A nanobody against a Shewanella isomerase

The starting design was a 117-residue nanobody set against helices and neighboring loops of 5-carboxymethyl-2-hydroxymuconate Delta-isomerase from Shewanella. All structures and binding outcomes were computed, not measured.

Target sequence: MPHVIIEYSQAVAQQVAEAELVKCAHQATEASGLFNPMAIKTRARAYEFFRLGAPEADDFVHITIRLLPGRTEEQKRALSQGVYDAIAAMVEASLSVEVLDLPLSYVKG

Starting nanobody, numbered sequentially rather than by an antibody scheme: QVQLQESGGGLVQPGGSLRLSCAASGFTSSIRAERWYRQAPGEEREFVAFIMVDYDVTNYADSVKGRFTISRDNGKNTLYLQMNSLKPEDTAVYFCVATLLGGRKSWGQGTQVTVSS

The predicted pose of the binder on its target:
């Protein structure tokens, strides 16, 4: 763990290949220094249908990072900011990153 | 502030090669990513290639993939575009662009590439 989950409006793929978006988010998560690099899992999914409240934004990218509890608020803020800065350099979109501690349980094989 | 200076443009025959350079000066530690764009007369500006400074990420327009290679010398703060197998449709003014921390962009002035038989 962590799980890095990228949701994006489909037209973002016209700015950058999906594989590179995933690679960027993965490397930025790794660069945080908070995780064993071998434990990071990153995936992306396109949204064909969506609506944004902001009239100037045509596209979005939203990243959820799920991790085990125990990191400080400062570490989590640095993680989200680092991933945000990396992705903001790649794409023109309404961008947001959230970091979520596991709620109750996690089982891994 | 970041200033960008392109060089290496010129006249070349179809099938030939050119290497463009973009030297960055000023507050270069703020650079996070760089791109090449091109613009032919009467056309809209077109994305060509992208590279990140701190991550192993590149991206190319389909029209140049396999023929063009973007690279960066971080020690010299210089961006390159190696253009091989050039075609008449590659004729354009080529611009480098830096994206800075905070999202601001700095543009170069452009360098002309002409591919003519």
């Amino acid at each position: 763990m962590p799980h890095v989950i990228i949701e994006y409006s489909q037209a973002v793929a016209q700015q950058v290949a999906e594989a590179e978006l995933v690679k960027c988010a993965h490397q930025a998560t790794e660069a945080s220094g908070l995780f064993n690099p071998m434990a990071i899992k990153t995936r992306a999914r396109a949204y064909e249908f969506f609506r944004l409240g902001a009239p100037e934004a045509d596209d979005f990218v939203h990243i959820t990072i799920r991790l085990l509890p125990g990191r400080t608020e400062e570490q989590k803020r640095a993680l989200s900011q680092g991933v945000y800065d990396a992705i903001a350099a790649m794409v023109e979109a309404s961008l947001s990153v959230e970091v979520l501690d596991l709620p109750l349980s996690y089982v891994k094989g | 502030q970041v200033q960008l200076q392109e060089s290496g443009g010129g006249l070349v025959q179809p099938g030939g090669s050119l290497r463009l350079s973009c030297a960055a000066s000023g507050f270069t530690s703020s650079i996070r990513a760089e791109r090449w764009y091109r613009q032919a007369p009467g056309e809209e500006r077109e994305f060509v290639a992208f590279i990140m400074v701190d991550y192993d990420v590149t991206n190319y327009a389909d029209s140049v993939k396999g023929r063009f290679t973007i690279s960066r010398d971080n020690g010299k703060n210089t961006l390159y575009l190696q253009m091989n197998s050039l075609k008449p449709e590659d004729t354009a003014v080529y611009f480098c662009v830096a994206t800075l921390l905070g999202g601001r962009k700095s543009w170069g002035q452009g360098t002309q590439v002409t591919v003519s038989s």

The binder's Phe50, Met52, Tyr55 and Val57 covered a largely nonpolar target patch including Cys24, Ala28, Ala86, Ala89 and Met90. Around it, binder Arg35 hydrogen-bonded to the backbone of target Ala89 and Met90, while binder Asp56 and Lys105 formed salt bridges with target Lys23 and Glu92, respectively. Each new design changed the running best, initially this one, and was compared with it.

The first design had phenylalanine in place of Tyr55 and aspartate in place of Asn59, and predicted binding improved. Phe55 kept the contacts with target Gln27, Ala28 and Ala86, suggesting that the hydroxyl was dispensable. Asp59 exchanged a hydrogen bond to the backbone of target Gln15 for one to Ala17, whose amide could suit a carboxylate. Either change might have been responsible, and both entered the running best.

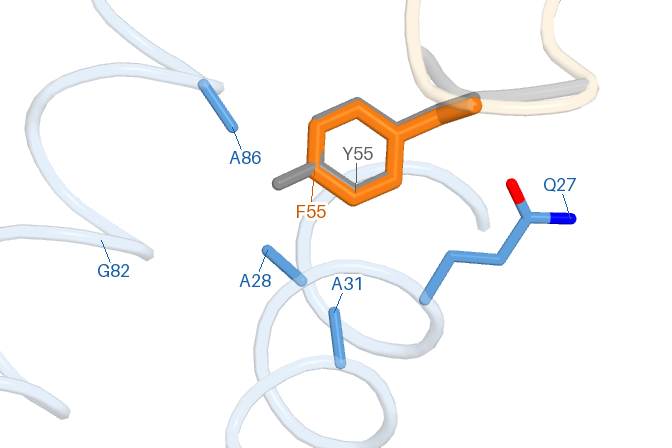
Phenylalanine (orange) in place of Tyr55 (gray), near target Gln27, Ala28 and Ala86 (blue). Throughout, dashed lines are the polar contacts of just the one model drawn; the text follows the consensus of the predictions, so the two can differ.

The computed verdict on tryptophan in place of Phe55 and isoleucine in place of Val57 was greatly reduced binding. No reliable complex emerged. Both changes added bulk against a target helix, where Val57 had met Glu20, Lys23 and Cys24, so crowding was plausible.

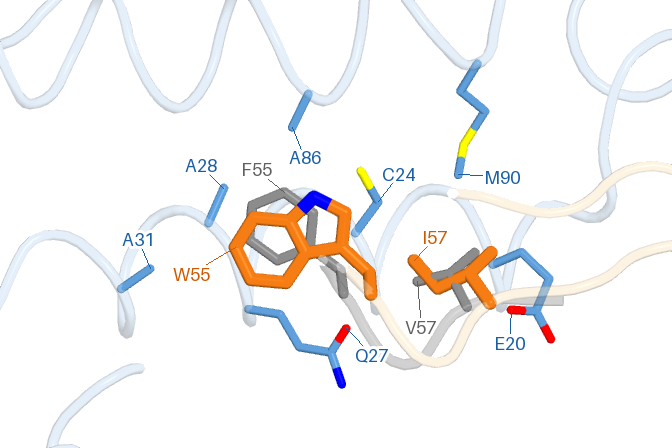
Tryptophan in place of Phe55 and isoleucine in place of Val57, near target Cys24, Gln27 and Ala28.

Modeling suggested that, with tyrosine in place of Phe50 and leucine in place of Met52, the binder lost much of its affinity. Its placement became uncertain. Both original residues had touched target Met90, where a hydroxyl or a branched chain may have fitted poorly.

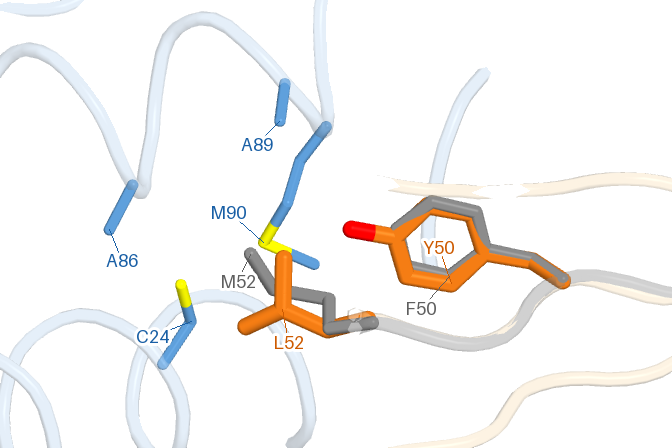
Tyrosine in place of Phe50 and leucine in place of Met52, overlaid on the earlier pose near target Cys24 and Met90.

With glycine in place of Ala33 and asparagine in place of Asp59, predicted binding weakened sharply. The model could not settle on an arrangement. Glycine removed a methyl group from beside target Ala89, and asparagine removed the charge near Ala17. The starting design had accommodated Asn59, which cast some suspicion on glycine.

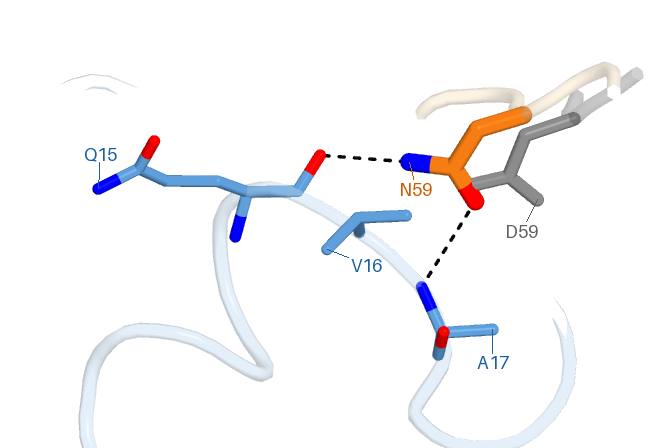
Asparagine in place of Asp59, near target Gln15, Val16 and Ala17.

The variant with tryptophan in place of Phe50, isoleucine in place of Thr58 and glycine in place of Asp59 was modeled as a far weaker binder. It had no dependable pose. Thr58 had only grazed target Glu20, so likelier causes were the larger ring against Met90 or the missing side chain beside Ala17.

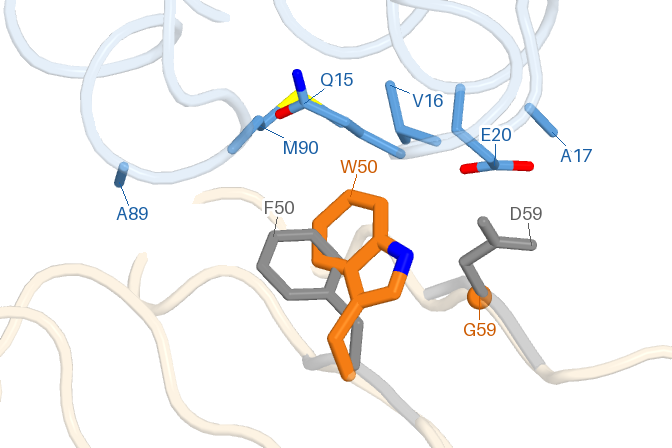
Tryptophan in place of Phe50 and glycine in place of Asp59, overlaid on the earlier pose near target Ala17 and Met90.

Putting isoleucine in place of Met52 and glycine in place of Leu101 lowered predicted affinity greatly. The docking was unresolved. Flexible methionine had reached target Cys24, Ala86 and Met90, which shorter isoleucine might not do, and glycine gave up the side chain that had rested against Asp85.

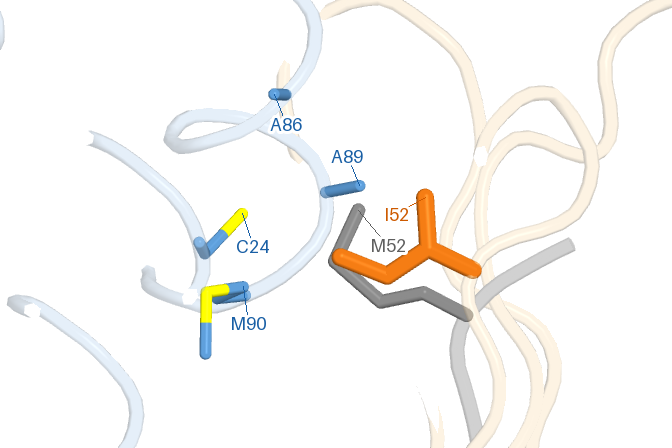
Isoleucine in place of Met52, near target Cys24, Ala86 and Met90.

Next came lysine in place of Arg35 and leucine in place of Phe55, and computed binding worsened markedly. No trustworthy structure resulted. Lysine kept the charge but lacked the forked group with which arginine could bridge two target carbonyls, while leucine offered the helices less flat surface.

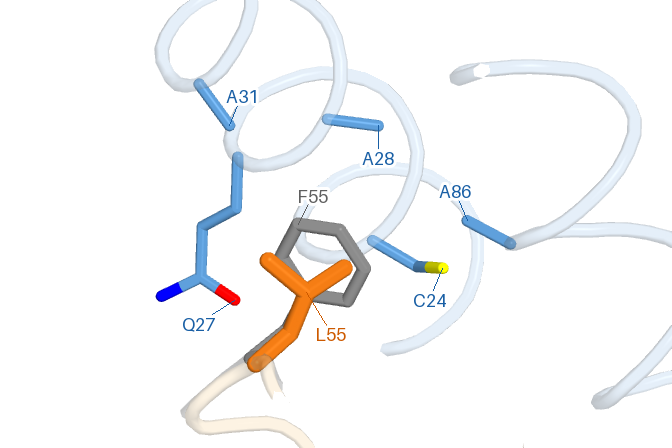
Leucine in place of Phe55, near target Gln27, Ala28 and Ala86.

For threonine in place of Phe50 and glutamine in place of Thr58, the predicted verdict was much poorer binding. The binder found no convincing position. Small, polar threonine may have left target Met90 uncovered, though an effect of glutamine near Glu20 could not be excluded.

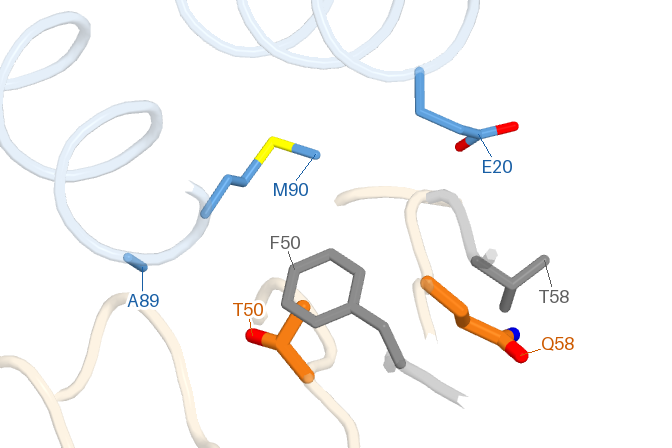
Threonine in place of Phe50 and glutamine in place of Thr58, near target Glu20 and Met90.

Modeling indicated that tryptophan in place of Arg35 and alanine in place of Thr58 cost the binder much of its affinity. Here a complex was still resolved. Trp35 lay against target Met90, but arginine's hydrogen bonds were gone, and binder Met52 traded its Met90 contact for Ala89. The Ala58 backbone gained a bond to target Glu20. The new contacts apparently could not make up for the losses.

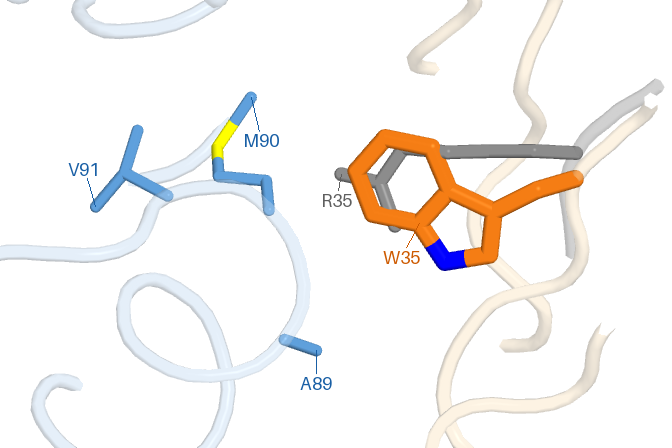
Tryptophan in place of Arg35, near target Ala89, Met90 and Val91.

With serine in place of Arg35, serine in place of Phe55 and threonine in place of Asp59, expected binding fell steeply. The pose was indeterminate. The serines were probably too short to reach the target's Ala89 backbone or cover Ala28, and threonine removed the carboxylate near Ala17.

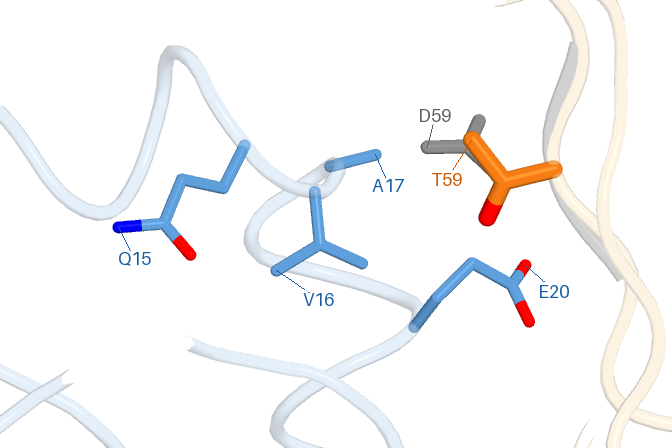
Threonine in place of Asp59, overlaid on the earlier pose near target Val16 and Ala17.

The design with serine in place of Met52 and glycine in place of Asp56 was predicted to be far weaker. It could not be positioned reliably. Serine presumably left a gap in the nonpolar center, and glycine could not pair with target Lys23.

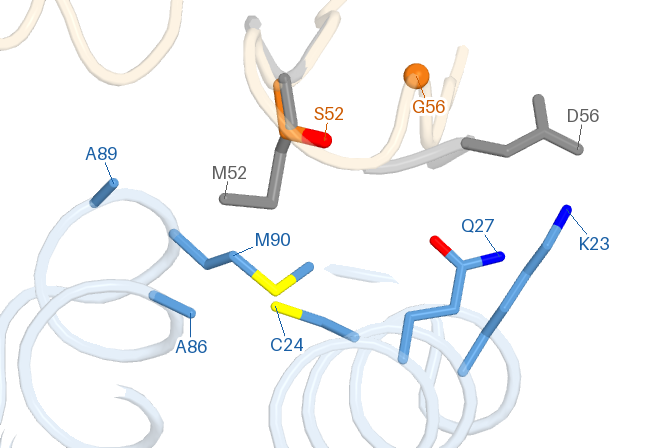
Serine in place of Met52 and glycine in place of Asp56, overlaid on the earlier pose near target Lys23, Cys24 and Met90.

Glutamine in place of Met52 and leucine in place of Thr99 lowered computed affinity substantially. No credible complex was obtained. Glutamine approximated methionine's length but brought a polar amide to a greasy site, while leucine enlarged a residue that had just brushed target Ala89.

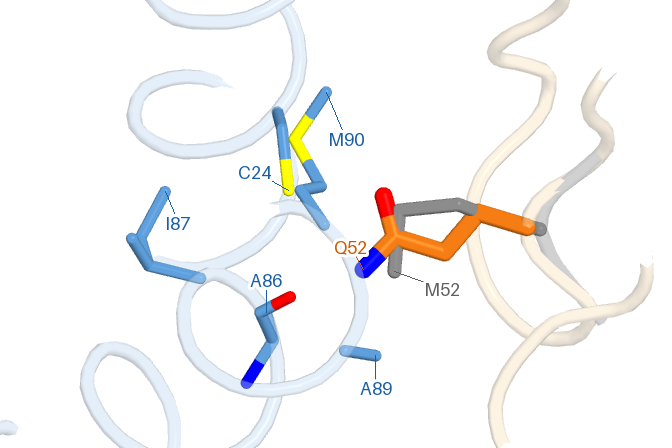
Glutamine in place of Met52, overlaid on the earlier pose near target Cys24, Ala86 and Met90.

Then came glutamine in place of Arg32 and glycine in place of Asp56, and predicted binding worsened greatly. The binding mode was again unclear. Arg32 had made only marginal contact with target Ala89, so suspicion fell on Gly56, which could have loosened the loop whose backbone bonded to target Lys23 and Gln27.

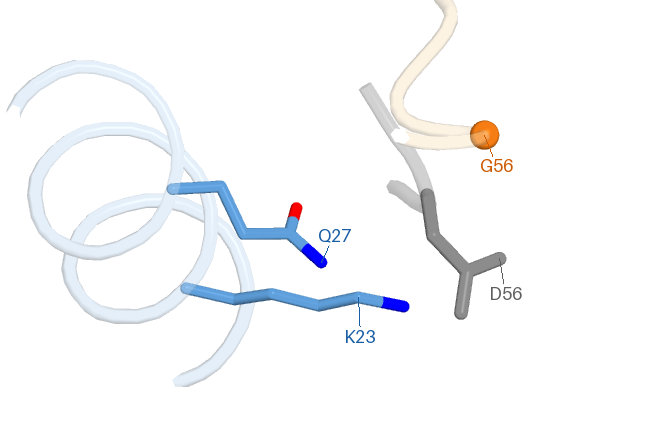
Glycine in place of Asp56, near target Lys23 and Gln27.

The modeled verdict on isoleucine in place of Arg32 and arginine in place of Gly103 was improved binding. Ile32 settled against target Ala89, a suitable nonpolar partner. Where glycine had made no steady contact, Arg103 lay along target Ala88 and hydrogen-bonded to the Ala93 backbone. Binder Phe55 also reached target Ala31, although Ala33 and Met52 each lost a contact. The wider interface plausibly explained the gain, and this became the running best.

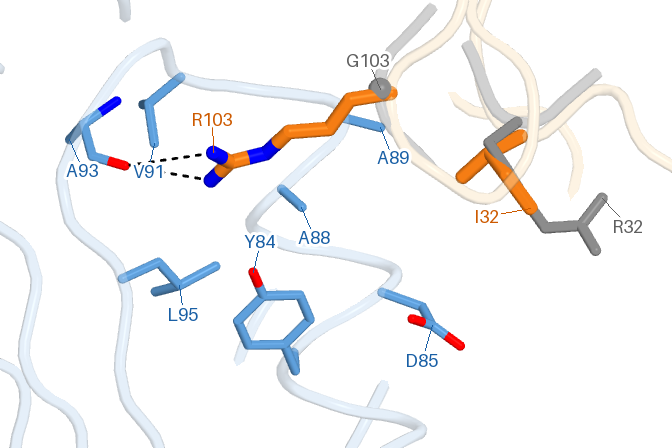
Isoleucine in place of Arg32 and arginine in place of Gly103, near target Ala88, Ala89 and Ala93.

Modeling suggested that, given isoleucine in place of Thr58, asparagine in place of Thr99 and glutamate in place of Arg104, the binder gained affinity. The direct contacts did not explain why: position 58 kept its backbone bond to target Glu20, position 99 stayed against Ala89, and position 104 remained unengaged. Elsewhere, binder Met52 and Val57 regained target Met90, and Arg103 added a bond to the target's Val91 backbone, while Asp56 lost its salt bridge. All three changes were carried forward.

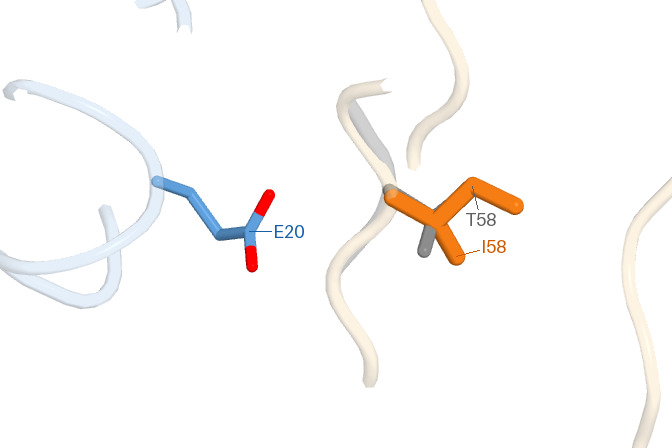
Isoleucine in place of Thr58, near target Glu20.

With serine in place of Ala33 and leucine in place of Phe50, predicted binding held about steady. Ser33 hydrogen-bonded to the backbone of target Ala89, and Leu50 kept Met90 but not Ala89. Binder Met52 and Phe55 lost target Cys24 and Ala31, respectively. Gains and losses may have balanced, and the running best stood.

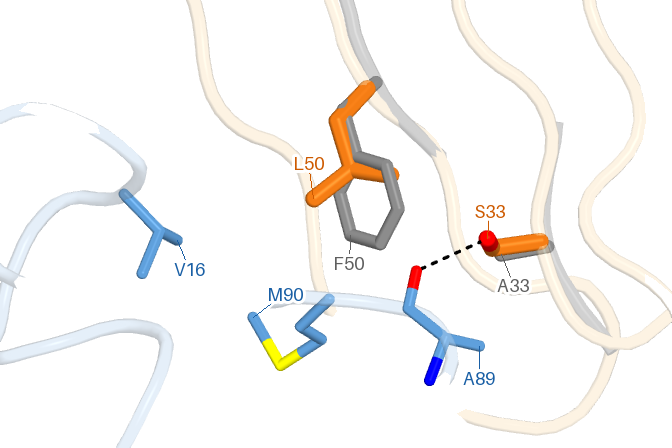
Serine in place of Ala33 and leucine in place of Phe50, near target Ala89 and Met90.

Leucine in place of Arg35 and tyrosine in place of Met52 lowered predicted affinity severely. No well-defined complex remained. Leucine's side chain could not bond to the target backbone, and a rigid ring may have crowded the space among target Cys24, Ala86 and Met90.

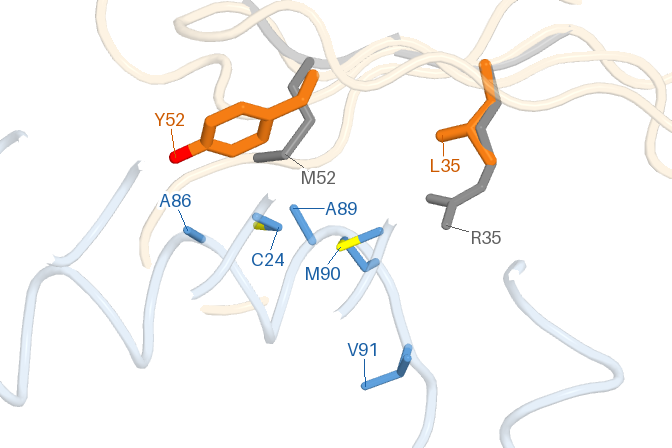
Leucine in place of Arg35 and tyrosine in place of Met52, overlaid on the earlier pose near target Cys24, Ala89 and Met90.

The best design overall carried Ile32, Phe55, Ile58, Asp59, Asn99, Arg103 and Glu104. Its interface was modeled with confidence, and it was predicted to bind far better than the start.

Final sequence: QVQLQESGGGLVQPGGSLRLSCAASGFTSSIIAERWYRQAPGEEREFVAFIMVDFDVIDYADSVKGRFTISRDNGKNTLYLQMNSLKPEDTAVYFCVANLLGREKSWGQGTQVTVSS

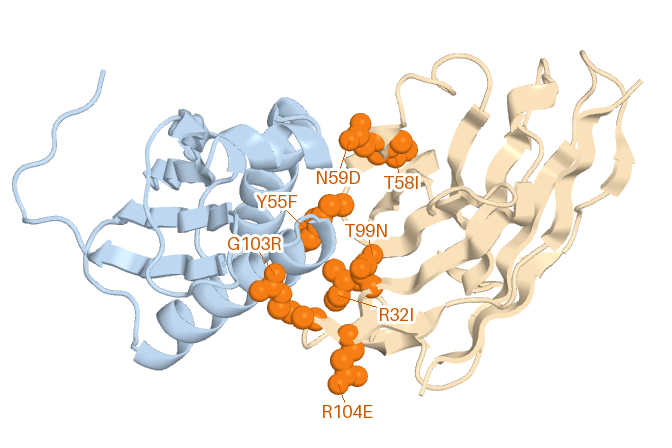
The final complex, with the target pale blue, the binder pale orange and side chains differing from the start as orange spheres.

The predictions favored a snug nonpolar center on the binder: methionine at 52, phenylalanine at 55, valine at 57, and phenylalanine or possibly leucine at 50, with isoleucine at 32 against target Ala89. Around it they favored hydrogen bonds to the target backbone, from arginines at 35 and 103 and aspartate at 59. Asp56 stayed even though its salt bridge proved dispensable, and Leu101 and Lys105 held the edge at target Asp85 and Glu92.

Because changes always came in groups, individual preferences remained inferences. The predictions argued against replacing Arg35 or Met52, putting larger or polar side chains in the center, and substituting glycine for residues that touched the target.